Recognition of a bacterial toxin 24 domain by a nanobody

A tryptophan, set on a strand among loops rich in glycine and proline, marked the site on the target, a bacterial toxin 24 domain-containing protein from Micromonosporaceae. All structures and binding outcomes described here were computed rather than measured.

Target sequence: MLAGNTPVLVHNEGGDSLNPWSNSQEWTQGRVPTSGGPENGVLYRRGAGGAIVDWGVYNERGNLRYRVDLFGAAHGGVETPHWQPYRENTNPKTGKVFVQEAGEAFSGAGPVGEPPCGF

Starting nanobody: QVQLVESGGGLVQPGGSLRLSCAASGSISSMFMVGWYRQAPGEQRESVASMNSDGSTTYADSVKGRFTISRDNAKNTVALQMNSLKPEDTAVYYCHALRITPRTSSVYWGQGTQVTVSS

Here is the predicted structure of the unmutated complex.
Amino acid sequence: MLAGNTPVLVHNEGGDSLNPWSNSQEWTQGRVPTSGGPENGVLYRRGAGGAIVDWGVYNERGNLRYRVDLFGAAHGGVETPHWQPYRENTNPKTGKVFVQEAGEAFSGAGPVGEPPCGF
Amino acid sequence: QVQLVESGGGLVQPGGSLRLSCAASGSISSMFMVGWYRQAPGEQRESVASMNSDGSTTYADSVKGRFTISRDNAKNTVALQMNSLKPEDTAVYYCHALRITPRTSSVYWGQGTQVTVSS
């Protein structure tokens, strides 16, 4: 078991010091969840042919920062590949934090981290 | 920076075949994903086929078993073999590629090539 998976320990020179793909795992239970994900990590999904078709990137609390879709239907009028940012919000009556879509989707695969080779 | 140019479109009878080709001005071997989209008149552009850097593929259900995506990294080309063509395959077909870096992603599109399936 590898606790404390930190992608920057071996190659932290001149590049992005945090890559969430270093704390990644395959998700097989439908759409990636909006909460309860790997802290500063990734949940990715494969299609029937083995290609990665989407993933979620999570913040330090395990809440979804954004989702990337590589293939499939447009979202909000933006064709794949696209990404949809999310934000945390708080129910003012209960104090519970929930995660919701934040604005419109964007073309591309989002701002952070290169997936490892072989994906 | 990367330019994609499609060719091979045209008019074909139902049941016929066409092979689309996409020439890239830069290296496609560095792309995370390459693929084909199409847009029929009055419709949103939809994904047709894609291939990840490891060679794994994804196809839209409507073309599965009839279309085959392939890549030649030495020639910097991507191809789409289209067999058993149907009138509903009539569309402009676009080559695309996705590059992902540690900090950003770039989507490249070709100008499109018309495929018309008509008796």

Numbering is sequential along each chain, not by antibody convention. Initially, binder Phe32 in CDR1 rested on that tryptophan, Trp55. CDR2 covered target Ala51, Val53 and Phe71, while CDR3 lay along target Pro81, Ala109, Glu114 and Pro115. Framework Tyr37 hydrogen-bonded to target Thr80, and framework Arg45 formed a salt bridge with target Glu79. Below, every mutated residue belongs to the binder, and its contacts to the target.

1. Asp54Gly/Pro102Leu/Arg103Asn replaced an aspartate lying against target Gly118 and Phe119, and two CDR3 residues that grazed Pro111. With these mutations made, the starting baseline remained the better predicted binder. Leu102 gained a backbone hydrogen bond to Gly113, but Gly54 had no steady partner, so the lost packing may have outweighed the new bond.

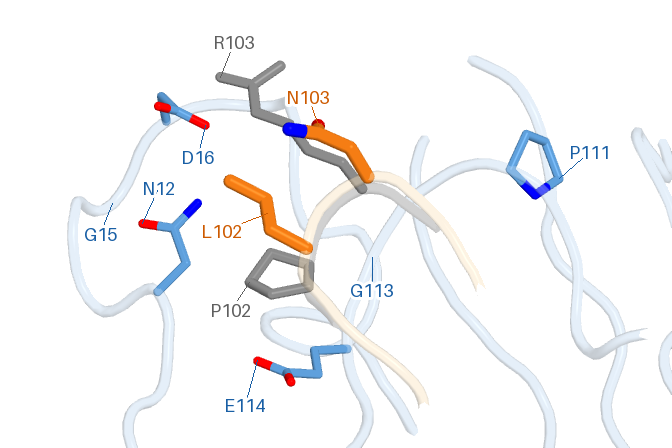
Pro102Leu/Arg103Asn near target Pro111, Gly113 and Glu114, with old side chains gray, new ones orange and target residues blue. These views use one predicted model apiece and draw its polar contacts as dashes; the text goes by what most predictions agree on, which may be fewer bonds.

2. Asn52Ile/Ser56Leu/Thr58Trp/Pro102Tyr altered two lightly engaged residues, along with Ser56 on target Ala51 and Thr58 on Val53 and Phe71. Put simply, the variant was predicted to stick far less tightly. No reliable pose emerged; tryptophan may have been too large for position 58.

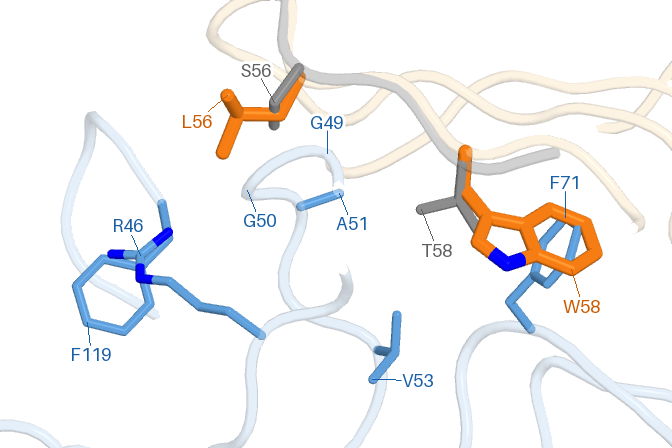
Ser56Leu/Thr58Trp overlaid on the baseline pose, beside target Ala51, Val53 and Phe71.

3. Phe32Tyr/Ser53Asn/Thr104Gly added a hydroxyl to the ring touching target Trp55, Leu70, Pro115 and Phe119, and changed two residues without steady contacts. Predicted affinity increased, and this variant became the baseline. Tyr32 kept those partners except Phe119, Asn53 brushed Leu2, and Gly104 brushed Gly110 and Pro111. These contacts did not explain the gain.

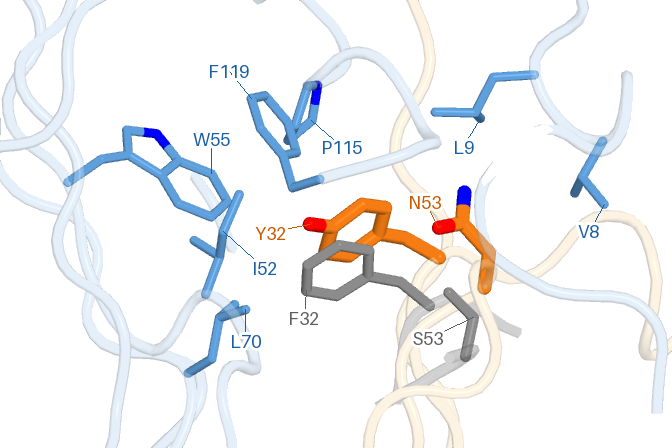
Phe32Tyr/Ser53Asn with target Trp55, Leu70, Pro115 and Phe119.

4. Tyr32Phe/Gly55Lys/Ser56Val/Ile100Val removed that hydroxyl and changed the unengaged Gly55, Ser56 on target Ala51, and Ile100 on Trp55, Ala109 and Glu114. Assessed against the target, the variant showed a large loss in computed affinity. It could not be placed with confidence. Phenylalanine had served at 32 before, so shortening residue 100 or altering CDR2 seemed likelier causes.

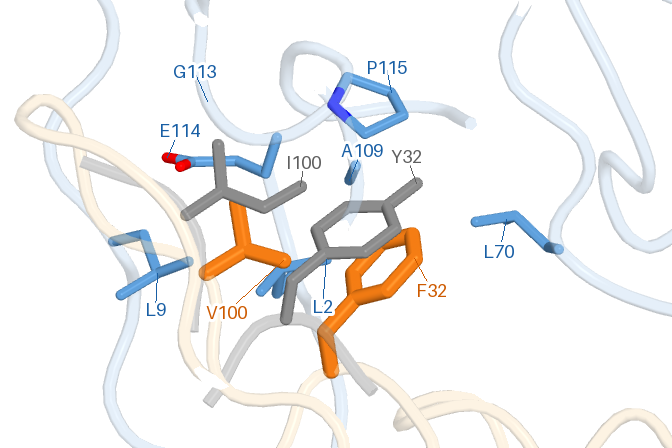
Tyr32Phe/Ile100Val with target Leu70, Ala109, Glu114 and Pro115.

5. Ser50Leu/Asn52Trp/Thr58Val/Thr101Pro replaced Ser50 and Thr58, both on target Phe71, Asn52, which hydrogen-bonded to the Ile52 backbone, and the lightly engaged Thr101. Introducing them brought a decline in predicted binding. The nanobody adopted a different pose, with Leu50 on Pro111, Trp52 on Arg65, Tyr66 and Pro111, and Val58 on Leu18. The enlarged CDR2 face probably no longer fitted around Phe71.

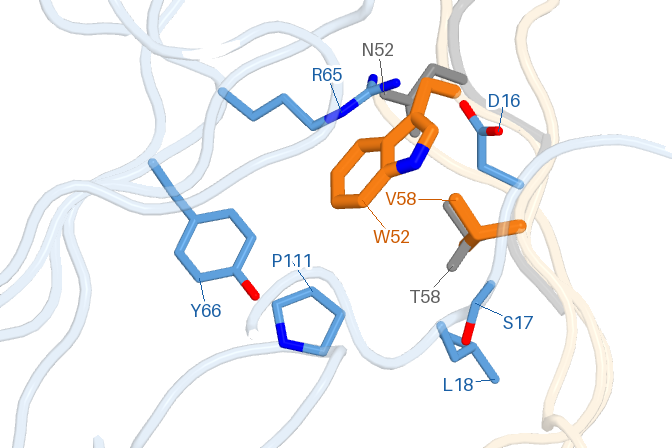
Asn52Trp/Thr58Val near target Leu18, Arg65 and Tyr66, with the old binder overlaid on the new pose.

6. Leu98Ile/Val107Arg changed two CDR3 residues resting on target Pro81, with Leu98 also reaching Gly108 and Ala109. This binder was a much weaker predicted hit than the baseline. Its pose was uncertain; a β-branched residue and a long, charged one may have fitted poorly around the nonpolar proline ring.

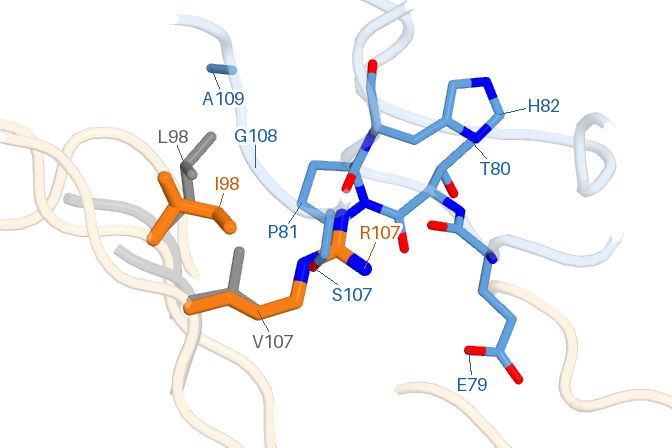
Leu98Ile/Val107Arg overlaid on the baseline pose, beside target Pro81, Gly108 and Ala109.

7. Gly55Tyr/Pro102Val replaced a glycine without steady partners and a proline that skimmed target Pro111, Val112 and Gly113. With both in place, the baseline was roughly matched in predicted binding, and it was retained. Tyr55 found no lasting contact, while Val102 made a backbone hydrogen bond to Gly113. As in variant 1, that bond came without a net gain.

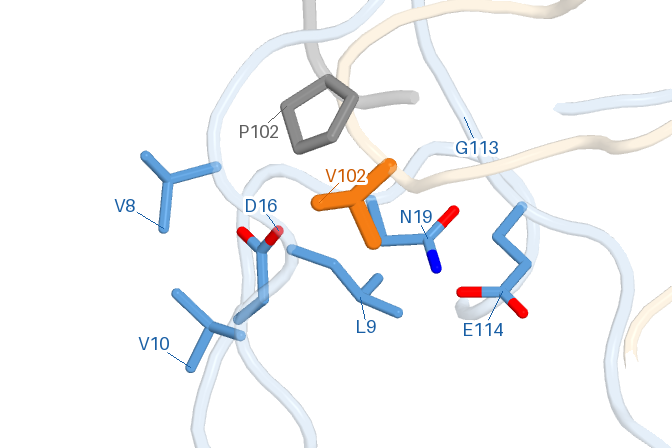
Pro102Val with target Gly113 and Glu114.

8. Ser29Tyr/Tyr32Asp changed an unengaged CDR1 serine and the ring lying on target Trp55, Leu70 and Pro115. In short, the modelled binder held far less tightly. No dependable pose was found, plausibly because a small carboxylate could not replace an aromatic ring on that nonpolar patch.

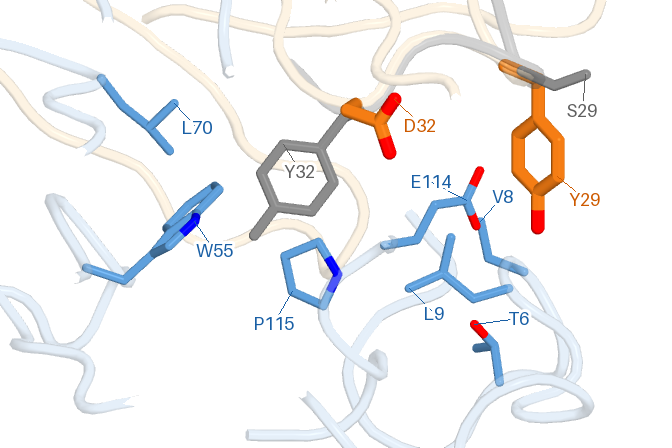
Ser29Tyr/Tyr32Asp overlaid on the baseline pose, beside target Trp55, Leu70 and Pro115.

9. Met31Ile/Thr58Leu/Ile100Phe/Val107Ser altered the unengaged Met31, Thr58 on target Phe71, Ile100 on Trp55, Ala109 and Glu114, and Val107 on Pro81. Computed affinity rose, making this the baseline. Leu58 added Ala51 and Val53, Phe100 added Gly113 and Pro115, Ile31 stayed free, and Ser107 only grazed Pro81. Elsewhere, binder Tyr32 traded Leu70 for Glu114, framework Gln44 and Trp109 met Ala74 and Glu79, and binder Asn52 lost its hydrogen bond. Broader nonpolar packing at 58 and 100 probably helped, though neither mutation was tested alone.

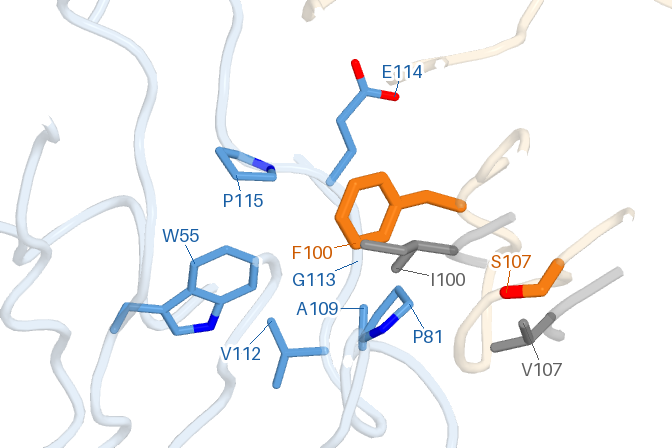
Ile100Phe/Val107Ser with target Trp55, Pro81, Gly113 and Pro115.

10. Asn52Leu/Asn53Ser/Leu58Tyr replaced two asparagines with only glancing contacts and the leucine covering target Ala51, Val53 and Phe71. Evaluated against the target, the variant suffered a large loss in predicted affinity. It had no trustworthy pose, suggesting, as variant 2 had, that position 58 lacked room for an aromatic ring.

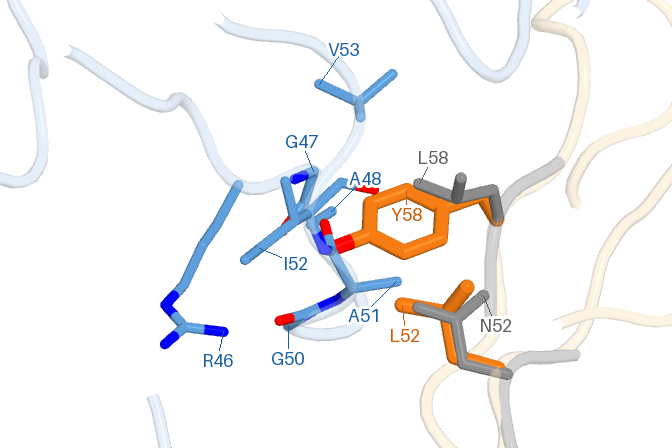
Asn52Leu/Leu58Tyr overlaid on the baseline pose, beside target Ala51, Ile52 and Val53.

11. Ser56Asn/Ser105Met changed Ser56, on target Ala51, and Ser105, which lay against Ala109 and hydrogen-bonded to its backbone. Introducing the pair improved predicted binding, and it was carried into the baseline. Met105 reached Val68, Pro81, His82, Trp83 and Val112 and made a backbone hydrogen bond to Gly108, while Asn56 added Gly50. New backbone bonds also joined binder Thr57 to Gly49 and binder Arg103 to Gly110. The flexible methionine apparently filled a largely nonpolar pocket beyond serine's reach, although Asn56 may have shared the credit.

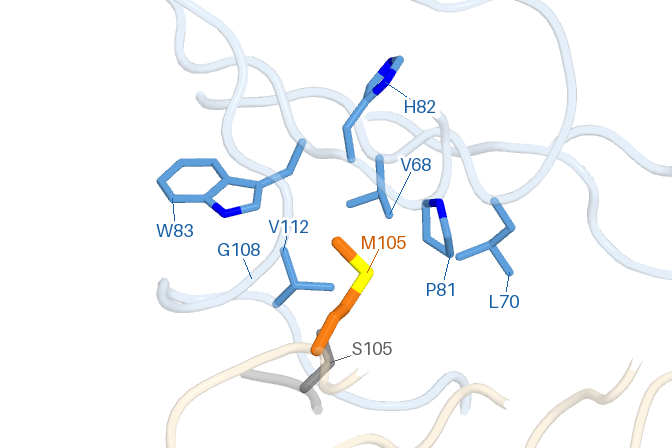
Ser105Met with target Val68, Pro81, His82, Trp83 and Val112.

12. Asn52Leu/Phe100Ile/Gly104Thr replaced Asn52, which brushed target Ala51, Phe100, which covered Trp55 and Val112 through Pro115, and Gly104, which skimmed the loop around Gly110. Put plainly, the variant was expected to stick much less tightly. The pose shifted: Leu52 lay on Ala51, Ile100 moved to Phe119, and Thr104 grazed Pro116. Ile100 and Thr104 had both been accommodated initially, so the remodelled interface may have come to depend on their replacements.

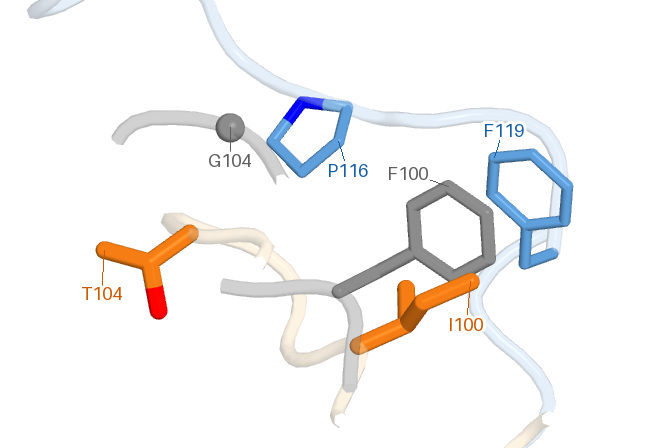
Phe100Ile/Gly104Thr near target Pro116 and Phe119, with the old binder overlaid on the new pose.

13. Ser50Gly/Asp54Tyr/Leu58Ile/Phe100Arg changed the same phenylalanine, Ser50 and Leu58 on target Phe71, and Asp54, which now only grazed Phe119. Predicted affinity fell sharply. In a shifted pose, Arg100 hydrogen-bonded to the Pro115 and Pro116 backbones and Tyr54 to that of Gly118. Ile58 lost Ala51, Gly50 scarcely reached Phe71, and binder Met105 lost Val68. The new polar bonds apparently did not repay the lost packing.

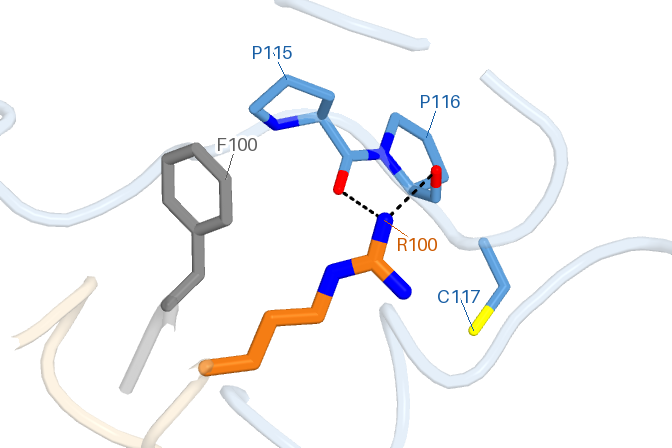
Phe100Arg near target Pro115, Pro116 and Cys117, with the old binder overlaid on the new pose.

14. Phe100Asn/Arg103Leu/Gly104Asn altered the ring on target Trp55, the arginine whose backbone bonded to Gly110, and the adjacent glycine. Against the target, the variant registered a large loss in modelled affinity. No convincing pose resulted; a small amide at 100 probably could not cover the surface that phenylalanine had.

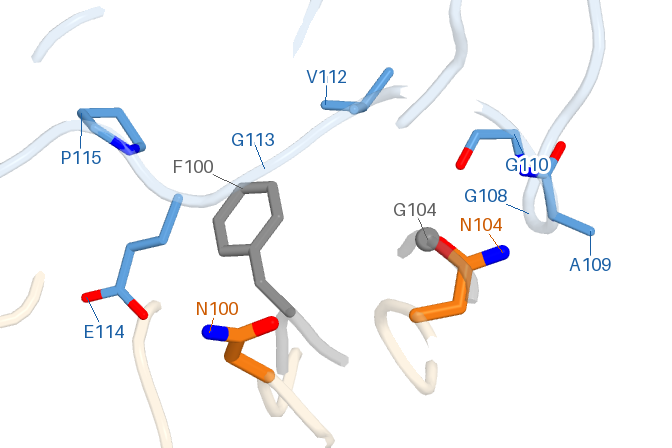
Phe100Asn/Gly104Asn overlaid on the baseline pose, beside target Gly110, Val112 and Pro115.

15. Met33Lys/Asn52His/Leu98Phe replaced Met33 on target Leu70, Asn52 near Ala51, and Leu98 on Pro81. Introducing them produced a steep decline in predicted binding. The pose was unresolved, but charge against Leu70 or crowding at Pro81 could have been responsible.

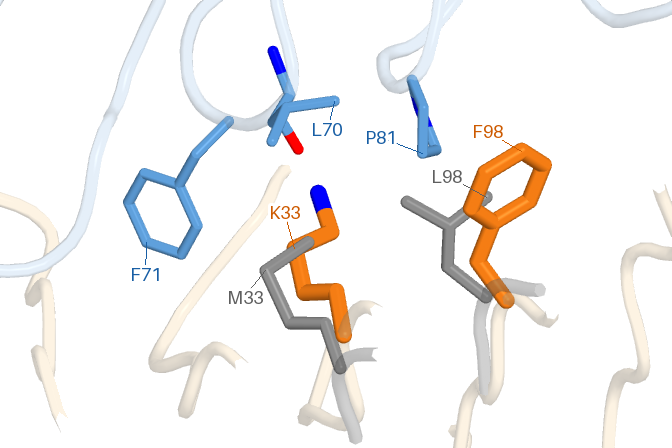
Met33Lys/Leu98Phe overlaid on the baseline pose, beside target Leu70, Phe71 and Pro81.

16. Phe100Ile/Gly104Ser/Met105Ser/Ser107Asp changed the ring on target Trp55, the methionine reaching Trp83, and two lightly engaged neighbours. This binder was a far weaker computed hit than the baseline. It lacked a reliable pose, probably because two large nonpolar contacts were cut back together.

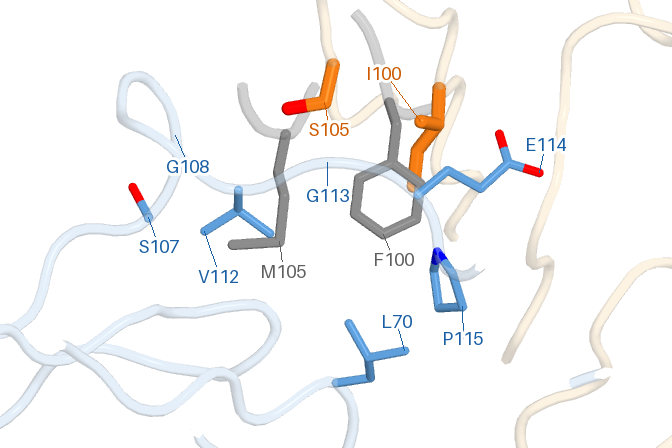
Phe100Ile/Met105Ser overlaid on the baseline pose, beside target Gly108, Val112 and Pro115.

17. Tyr32His/Asn53Ile/Phe100Ile/Gly104Ser replaced both rings lying on target Glu114 and Pro115, plus two residues with marginal contacts. With these mutations made, the baseline remained by far the better predicted binder. The variant could not be positioned confidently, perhaps because both sets of contacts with that loop were weakened at once.

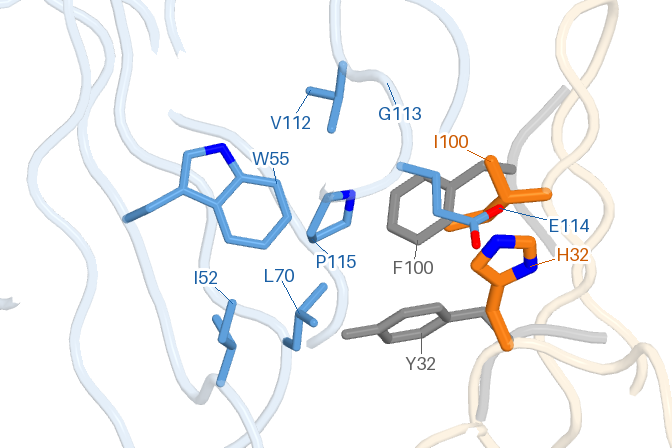
Tyr32His/Phe100Ile overlaid on the baseline pose, beside target Trp55, Glu114 and Pro115.

The best design was variant 11, which also carried the mutations of variants 3 and 9: in all, Met31Ile/Phe32Tyr/Ser53Asn/Ser56Asn/Thr58Leu/Ile100Phe/Thr104Gly/Ser105Met/Val107Ser. Its interface was modelled with confidence, and its predicted binding was far better than at the start.

Final nanobody: QVQLVESGGGLVQPGGSLRLSCAASGSISSIYMVGWYRQAPGEQRESVASMNNDGNTLYADSVKGRFTISRDNAKNTVALQMNSLKPEDTAVYYCHALRFTPRGMSSYWGQGTQVTVSS

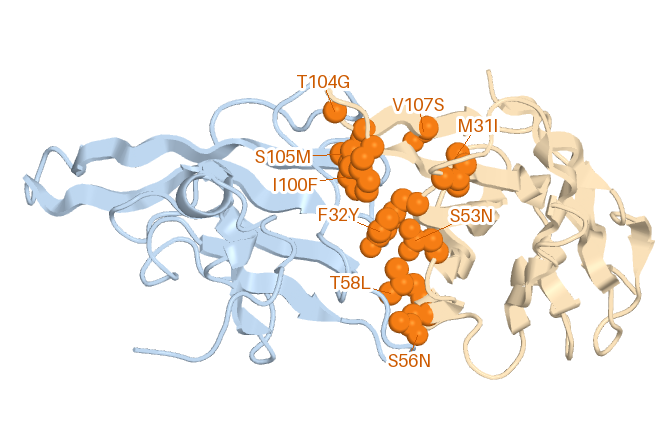
The final complex, with the target pale blue, the binder pale orange and side chains that differ from the start as orange spheres.

The predictions favored fitted nonpolar side chains at three binder positions: phenylalanine at 100 against target Trp55 and Val112 through Pro115, methionine at 105 reaching target Val68 and Trp83, and leucine at 58 over target Ala51, Val53 and Phe71. Around these, they favored binder Tyr32 on Pro115, Met33 on Leu70, Leu98 on Pro81, Asn56 on Gly50 and Ala51, and small residues at 50 and 104. Backbone hydrogen bonds to target glycines and the framework's polar contacts with Glu79 and Thr80 completed the interface.

The predictions disfavored variants with charge at binder positions 32, 33, 100 or 107, aromatic rings at 58 or 98, replacements for Asn52, or loss of Phe100 once it was established. Because mutations always came in groups, each of these preferences remained an inference.